The starting design was a helical minibinder of 94 residues, and its target was a DUF2203 domain-containing protein from a Pseudobdellovibrionaceae bacterium. Every structure described here, and every gain, loss or lack of change in binding, was estimated by computation rather than measured.

Starting binder: MSELEEELEEIYEEVQEAVENPDPRRLIEVMERLAKIEELAREFENYLEYLKEYLKAYEEGEEDNDFIFPIMVFFVEEFLEAAEALAEEEEEEE

Target: MFEIVGHSKIKIFSLKLVEDLLPLVYRVTEEYSKNVKYLMACVDAMPNKSSSRCLELQDEINDHIQKWQNKIERLGGKPKGLWLADFDNGDGYFCWKFPETQIKFHHGYQDGFTGRRLLDNSVENNLIDKNSTKSDTNDHENSPSSN

Here is the predicted structure of the unmutated complex.
Amino acid sequence: MFEIVGHSKIKIFSLKLVEDLLPLVYRVTEEYSKNVKYLMACVDAMPNKSSSRCLELQDEINDHIQKWQNKIERLGGKPKGLWLADFDNGDGYFCWKFPETQIKFHHGYQDGFTGRRLLDNSVENNLIDKNSTKSDTNDHENSPSSN
Amino acid sequence: MSELEEELEEIYEEVQEAVENPDPRRLIEVMERLAKIEELAREFENYLEYLKEYLKAYEEGEEDNDFIFPIMVFFVEEFLEAAEALAEEEEEEE
Repeated sequence: MFEIVGHSKIKIFSLKLVEDLLPLVYRVTEEYSKNVKYLMACVDAMPNKSSSRCLELQDEINDHIQKWQNKIERLGGKPKGLWLADFDNGDGYFCWKFPETQIKFHHGYQDGFTGRRLLDNSVENNLIDKNSTKSDTNDHENSPSSN
Repeated sequence: MSELEEELEEIYEEVQEAVENPDPRRLIEVMERLAKIEELAREFENYLEYLKEYLKAYEEGEEDNDFIFPIMVFFVEEFLEAAEALAEEEEEEE
């Protein structure tokens, strides 16, 4: 058995790579989220929250979460809460939350999930001139970050 | 040991060999063998297409190859784990 991500090594993702990976990330997260949801419902339904069985269920919940986190880390992502994963893109993170089926968001290294923005904003800040097309005026592209 | 368990042990050894001497084509062959397990075939077949795209990216020598191959291994390991769970269920029924 080997690790996909070595210790201290930082993986930099292109959008294509993370989108190609996303079906696997989704599958793994869906499986663990279903198991955790079921176990949480079992705990909620128990009349005695202090029973040894309830504590065993809580330990099982924590085990599933830990395993999910480890698998996201093996794929090069950073688990940031249930069920969030960040993927370093060199300028910040592509930001994904289950059950999103596309990578639509990003945020800076310091911004976290609450500061995430649509990738359209990131593309508008791109130094590569994507607006060299024959298109006329386009409201979609007007994001004057500098004023 | 069931026939499925024997098959999965052979597959496990092939994955280990492919990791030690990176061989993404062997990982595709392993995934194709796993995709023949009828109980999991539909799910496995969908992901086989993604694995073949990773093989293509790997063979084109893209800058991400240091990350692509471990991801291909992760794909195979996930489906091997699912197949192993299935084999355990069959053993309990017997």

The binder lay against a mostly helical face of the target, using its third and fourth helices. From helix 4, F67 rested on the target's K11, I71 on L21 and F75 on L24, while F74 nestled among L24, V28, K71, R74 and L75. The binder's E77, E78 and E81 formed salt bridges with the target's R74, R27 and K71. From helix 3, E43 paired with the target's R27, and Y47, Y50 and Y54 lay along the stretch from D20 to R27. Each step below was compared with the template, the best design up to that point.

The first step swapped E to I at position 78, and predicted binding was weaker. The binder's E78 had lain against the target's L24, V28 and K71 and bridged R27 and K71, although it also sat near the like-charged E31. The variant had no reliable pose. Isoleucine could suit the hydrophobic neighbours, but it cannot form salt bridges, which probably mattered more.

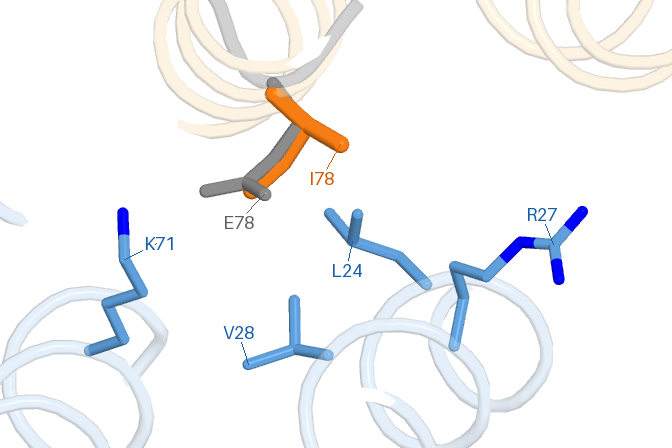
E to I at position 78 beside the target's L24, R27, V28 and K71, with the old side chain gray, the new one orange and target residues blue. Dashes in these pictures mark polar contacts in a single prediction; the description keeps to bonds found in a majority of the models.

The second step combined Y to A at position 54, E to Q at position 78 and A to Y at position 82. This design was predicted to bind more weakly, and its placement was uncertain. The binder's Y54 had hydrogen-bonded to the backbone of the target's D20 and L21, and A82 had only grazed R27. Removing the charge at position 78 was a plausible cause again, but the swaps could not be judged separately.

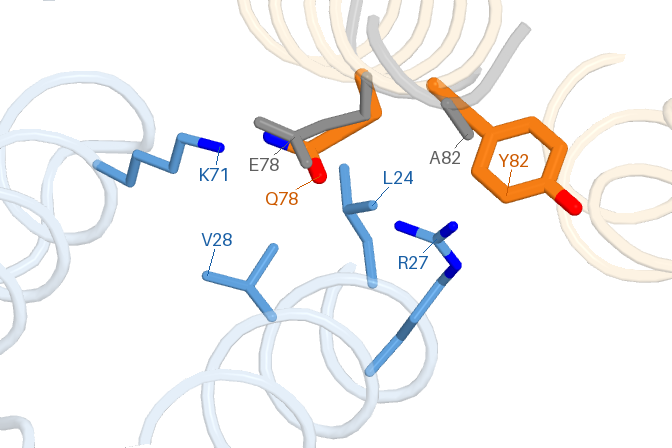
E to Q at position 78 and A to Y at position 82, laid onto the earlier pose, with the target's L24, R27, V28 and K71.

With E to W at position 81, predicted binding was weaker. The glutamate had formed a salt bridge with the target's K71, and no dependable pose emerged for the tryptophan variant. A large neutral ring was presumably a poor substitute for an acid beside that lysine.

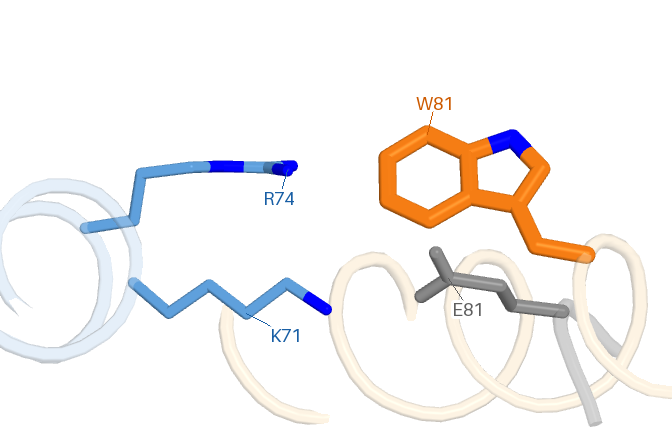
E to W at position 81, with the target's K71 and R74.

Swapping F to M at position 67 gave a design predicted to bind more weakly. The binder's F67 had rested against the target's K11, a loop residue whose long hydrocarbon stem can support a flat ring. The flexible methionine may have fitted less well, though the variant's pose was too uncertain to show this.

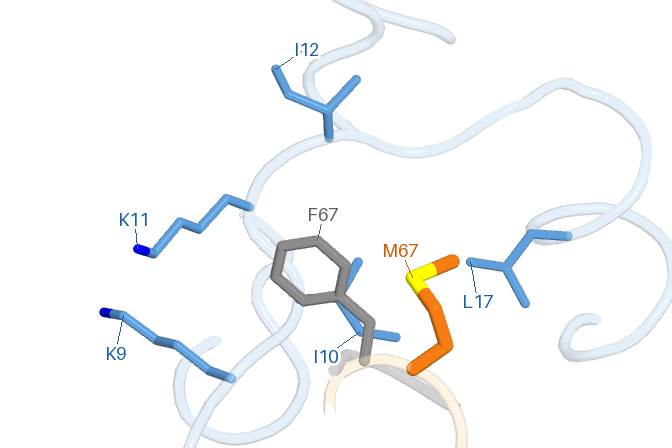
F to M at position 67, with the target's K9, I10, K11, I12 and L17.

The next step swapped P to E at position 70, and predicted binding was stronger. Neither residue touched the target consistently, but the binder's F67 gained packing against the target's L75. Proline lacks the backbone hydrogen needed for regular helical bonding, so replacing it may have helped helix 4 settle against the target. This design became the template.

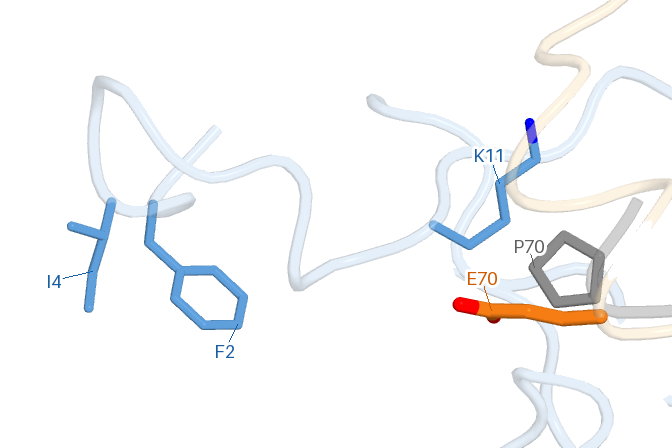
P to E at position 70, with the target's F2, I4 and K11.

N to V at position 46 left predicted binding about the same. This helix 3 position made no lasting contact with the target as either residue, which fitted the neutral result. The template kept its asparagine.

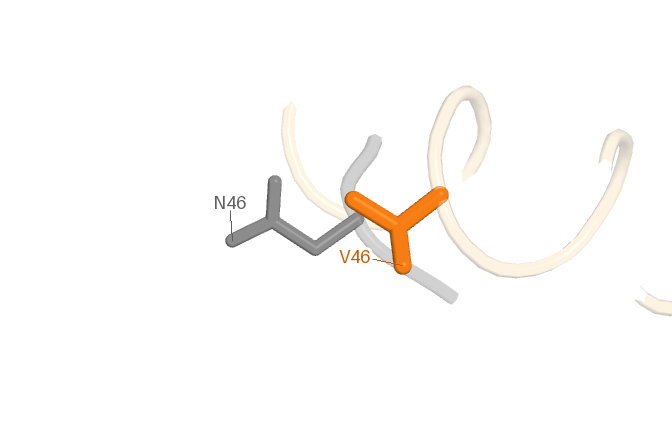
N to V at position 46, with no target residue near enough to draw.

After E to L at position 84, the design was predicted to bind more weakly. Neither side chain engaged the target, yet the binder's F67 lost its packing on the target's L75. The effect was apparently indirect, and the contacts did not reveal how it arose.

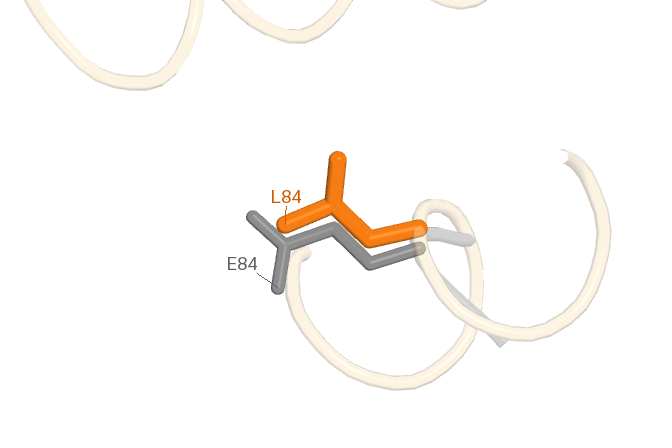
E to L at position 84, with the old binder laid onto the new pose and no target residue near enough to draw.

Predicted binding was weaker for F to Y at position 79. In the template, the binder's F79 lay against the target's R27, whereas the tyrosine held no regular contact. The binder's F44 met R27 instead, F67 lost contact with the target's L17, and E53 came close to the target's similarly charged D20. The added hydroxyl may have shifted the helices into a less favorable arrangement.

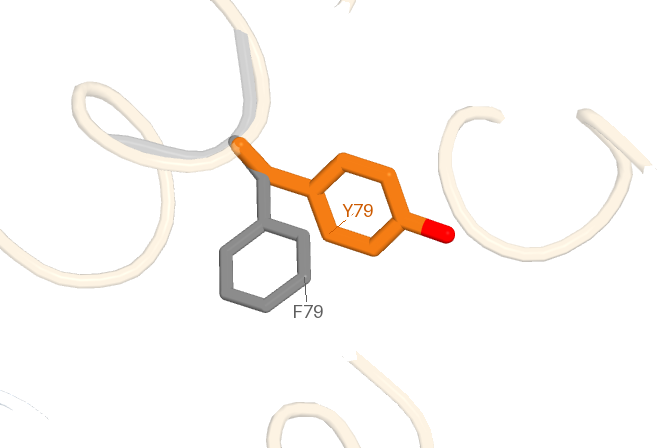
F to Y at position 79, with the old binder laid onto the new pose and no target residue near enough to draw.

The swap of F to T at position 74 made predicted binding weaker. The phenylalanine had reached the target's L24, V28, K71, R74 and L75, while threonine reached only L75. The binder's F67 also came away from the target's L17, and I71 from L75. A small polar side chain probably could not fill a hollow lined by hydrophobic residues and the stems of basic ones.

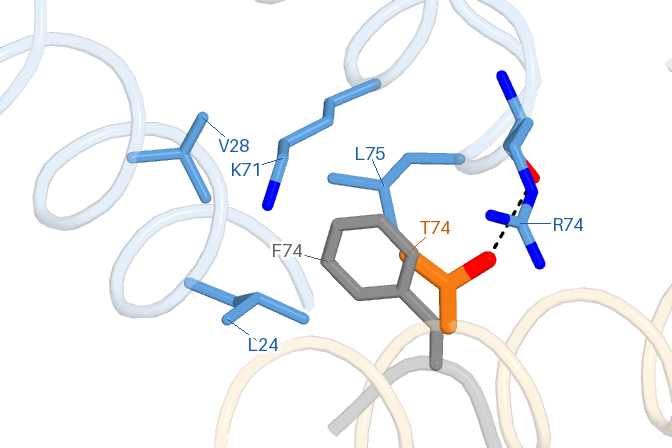
F to T at position 74, with the target's L24, V28, K71, R74 and L75.

With F to I at position 75, the design was predicted to bind more tightly. Isoleucine kept the packing on the target's L24. Around it, the binder's Y47 gained contact with L24 and F67 with L21, while Y54 lost its hydrogen bond to the backbone of D20. The smaller hydrophobic side chain may have let its neighbours move closer to the target. The swap was carried into the template.

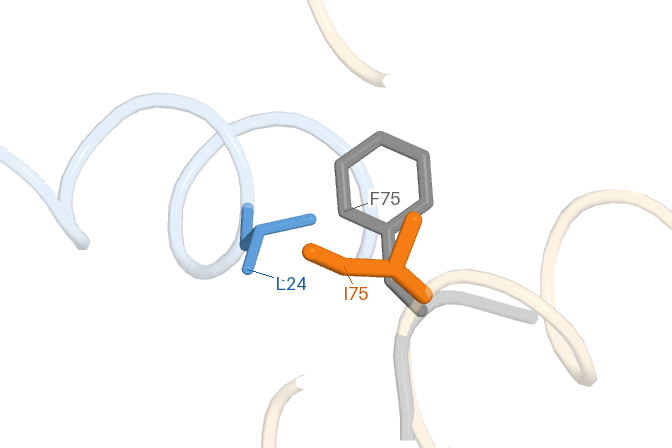
F to I at position 75, with the target's L24.

The following step combined E to Q at position 9, Y to M at position 54 and E to L at position 90, and predicted binding was stronger. The binder's Y54 had by then only brushed the target's L21, and none of the new side chains held a contact. The binder's Y50 moved from the target's P23 onto D20 and L21. That shift may have helped, but no single swap could be credited, and all three entered the template.

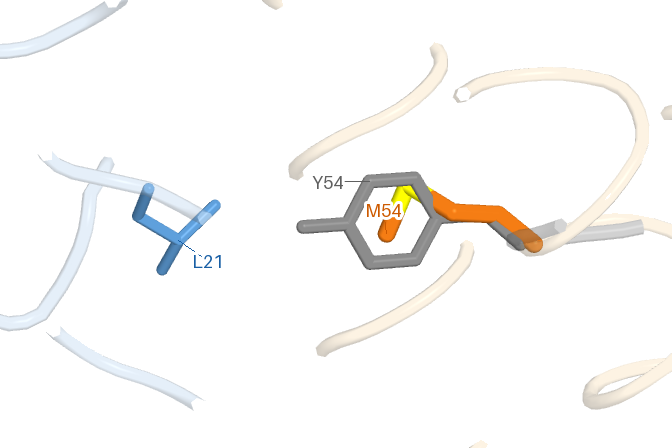
Y to M at position 54, with the target's L21.

E to L at position 84 was then tried on this template, and predicted binding was weaker. As before, neither residue had a lasting contact with the target, so the contacts offered no explanation. The glutamate may have contributed to the binder's own stability or to long-range attraction toward the basic site.

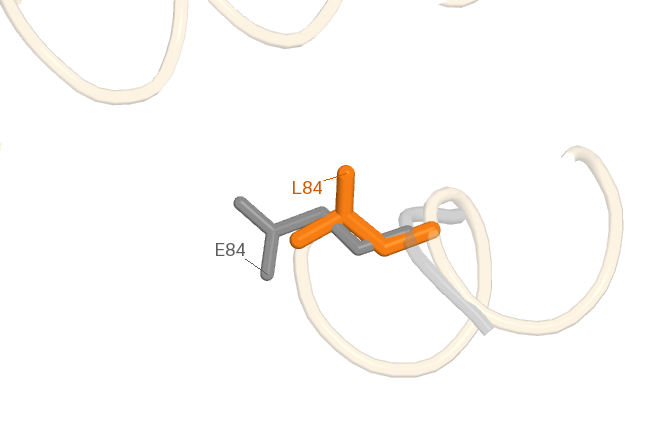
E to L at position 84, with no target residue close enough to show.

The design with E to K at position 53 was predicted to bind more weakly. The glutamate had made no regular contact, and the lysine formed a salt bridge with the target's D20. However, the binder's E70, which in this template paired with the target's R74, lost that bridge. An attractive new pair evidently did not guarantee a better interface overall.

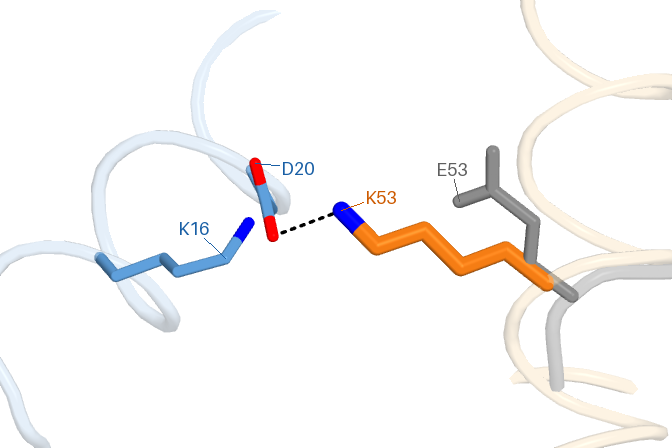
E to K at position 53, with the target's K16 and D20.

Predicted binding was weaker after K to S at position 36, a helix 2 site where neither residue engaged the target. The binder's Y47 gained a hydrogen bond to the target's R27, Y50 gained packing on L24 and F67 on L17, but the bridge from E70 to R74 disappeared. That loss may have outweighed the gains, or serine, a poor helix former, may have unsettled the fold.

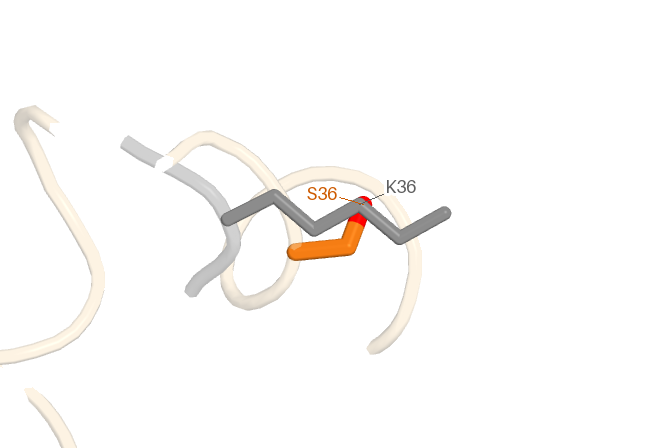
K to S at position 36, with the old binder laid onto the new pose and no target residue near enough to draw.

Another step joined Q to V at position 16, A to S at position 41 and E to L at position 84, giving weaker predicted binding. None of these positions held a target contact before or after, and the binder's Y50 gained a hydrogen bond to the backbone of the target's D20. The contacts did not account for the result, although the swap at position 84 had already been unfavorable alone.

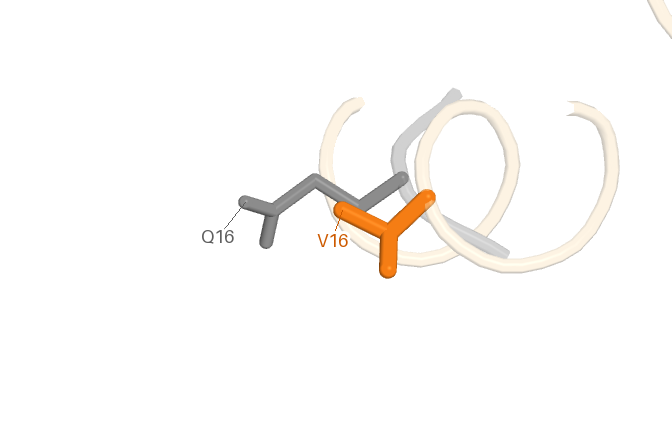
Q to V at position 16, with no target residue close enough to show.

Together, E to K at position 43, Y to Q at position 47 and D to H at position 64 made predicted binding far weaker. The binder lost the salt bridges from E43 to the target's R27 and from D64 to K11. Y47 had hydrogen-bonded to the backbone of the target's P23 and leaned on L24, whereas glutamine only skimmed R27. The bridge from the binder's E70 to R74 also broke, and Y50's new contacts with the target's D20 and L24 apparently could not compensate. Each swap removed an interaction, so their individual shares remained unknown.

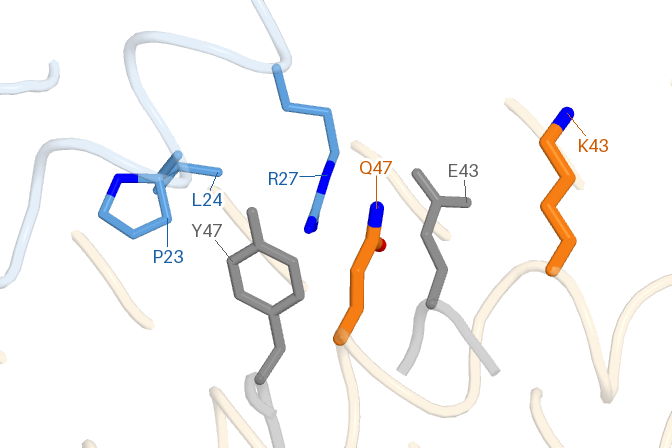
Y to Q at position 47 and E to K at position 43, with the target's P23, L24 and R27.

With E to Y at position 70, the design was predicted to bind more weakly. The tyrosine traded the salt bridge with the target's R74 for packing on I4, H7 and R74. The binder's Y12 and V15 picked up the target's F2, and F67 met L17, but both Y50 and F67 left L21. Contacts near the target's N terminus seemed a poor exchange for the charge pair and the hold on L21.

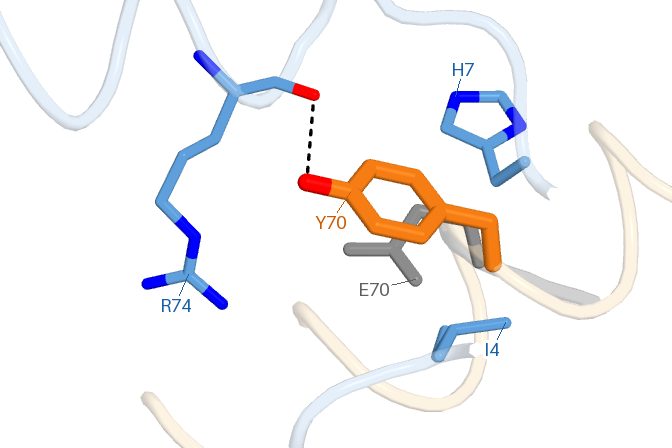
E to Y at position 70, with the old binder laid onto the new pose, beside the target's I4, H7 and R74.

The combination of F to L at position 74, E to M at position 77 and E to P at position 81 was predicted to bind far more weakly, and it had no trustworthy pose. It shrank the side chain lying among the target's V28, K71, R74 and L75, removed acids paired with R74 and K71, and put a proline into helix 4. Any of these could have contributed.

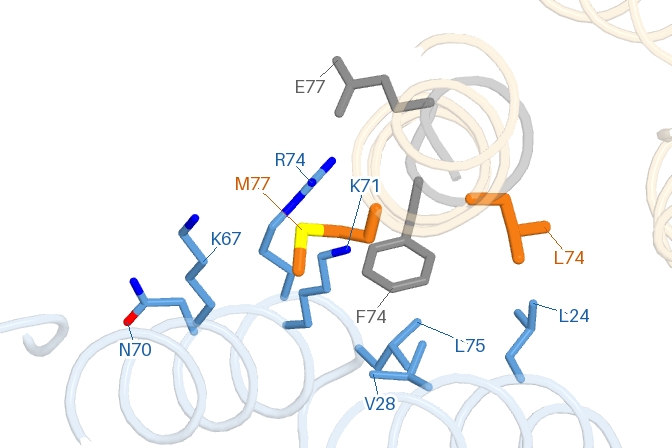
E to M at position 77 and F to L at position 74, laid onto the earlier pose, with target residues including V28, K71, R74 and L75.

The best design overall therefore carried E to Q at position 9, Y to M at position 54, P to E at position 70, F to I at position 75 and E to L at position 90. It was predicted to bind far more tightly than the starting design, with a confidently modelled interface.

Final binder: MSELEEELQEIYEEVQEAVENPDPRRLIEVMERLAKIEELAREFENYLEYLKEMLKAYEEGEEDNDFIFEIMVFIVEEFLEAAEALAEELEEEE

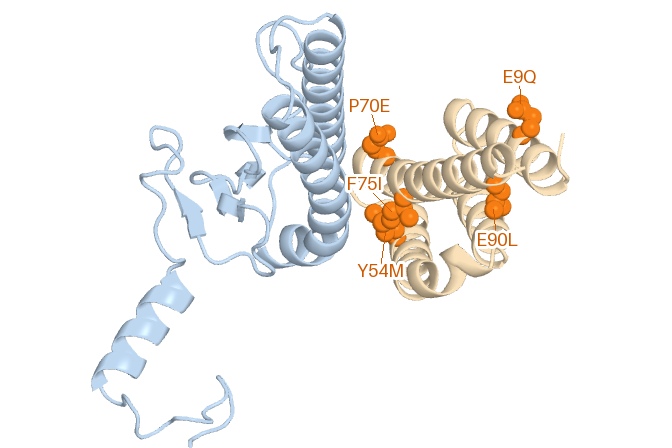
The final complex, with the target pale blue, the binder pale orange and the side chains that differ from the start as orange spheres.

For this target, the predictions favored a hydrophobic centre bordered by acids. On the binder, that meant phenylalanine at position 74 against the target's V28, K71, R74 and L75, and phenylalanine at position 67 against K11, F13, L21 and L75. The binder's I71 also covered L75, and isoleucine suited position 75, on L24, better than phenylalanine. From helix 3, Y47 and Y50 covered the target's D20, L21, P23 and L24.

Around this centre, the favored design set E43 against the target's R27, D64 against K11, E70 and E77 against R74, E78 against R27 and K71, and E81 against K71. Single swaps supported the acids at positions 70, 78 and 81, while the others were changed only in combination. The predictions argued against removing these charges, replacing the phenylalanines at positions 67, 74 or 79, or having proline at position 70. They also disfavored leucine at position 84, serine at position 36 and lysine at position 53, a caution that distant swaps and newly gained contacts had to be judged by their effect on the whole interface.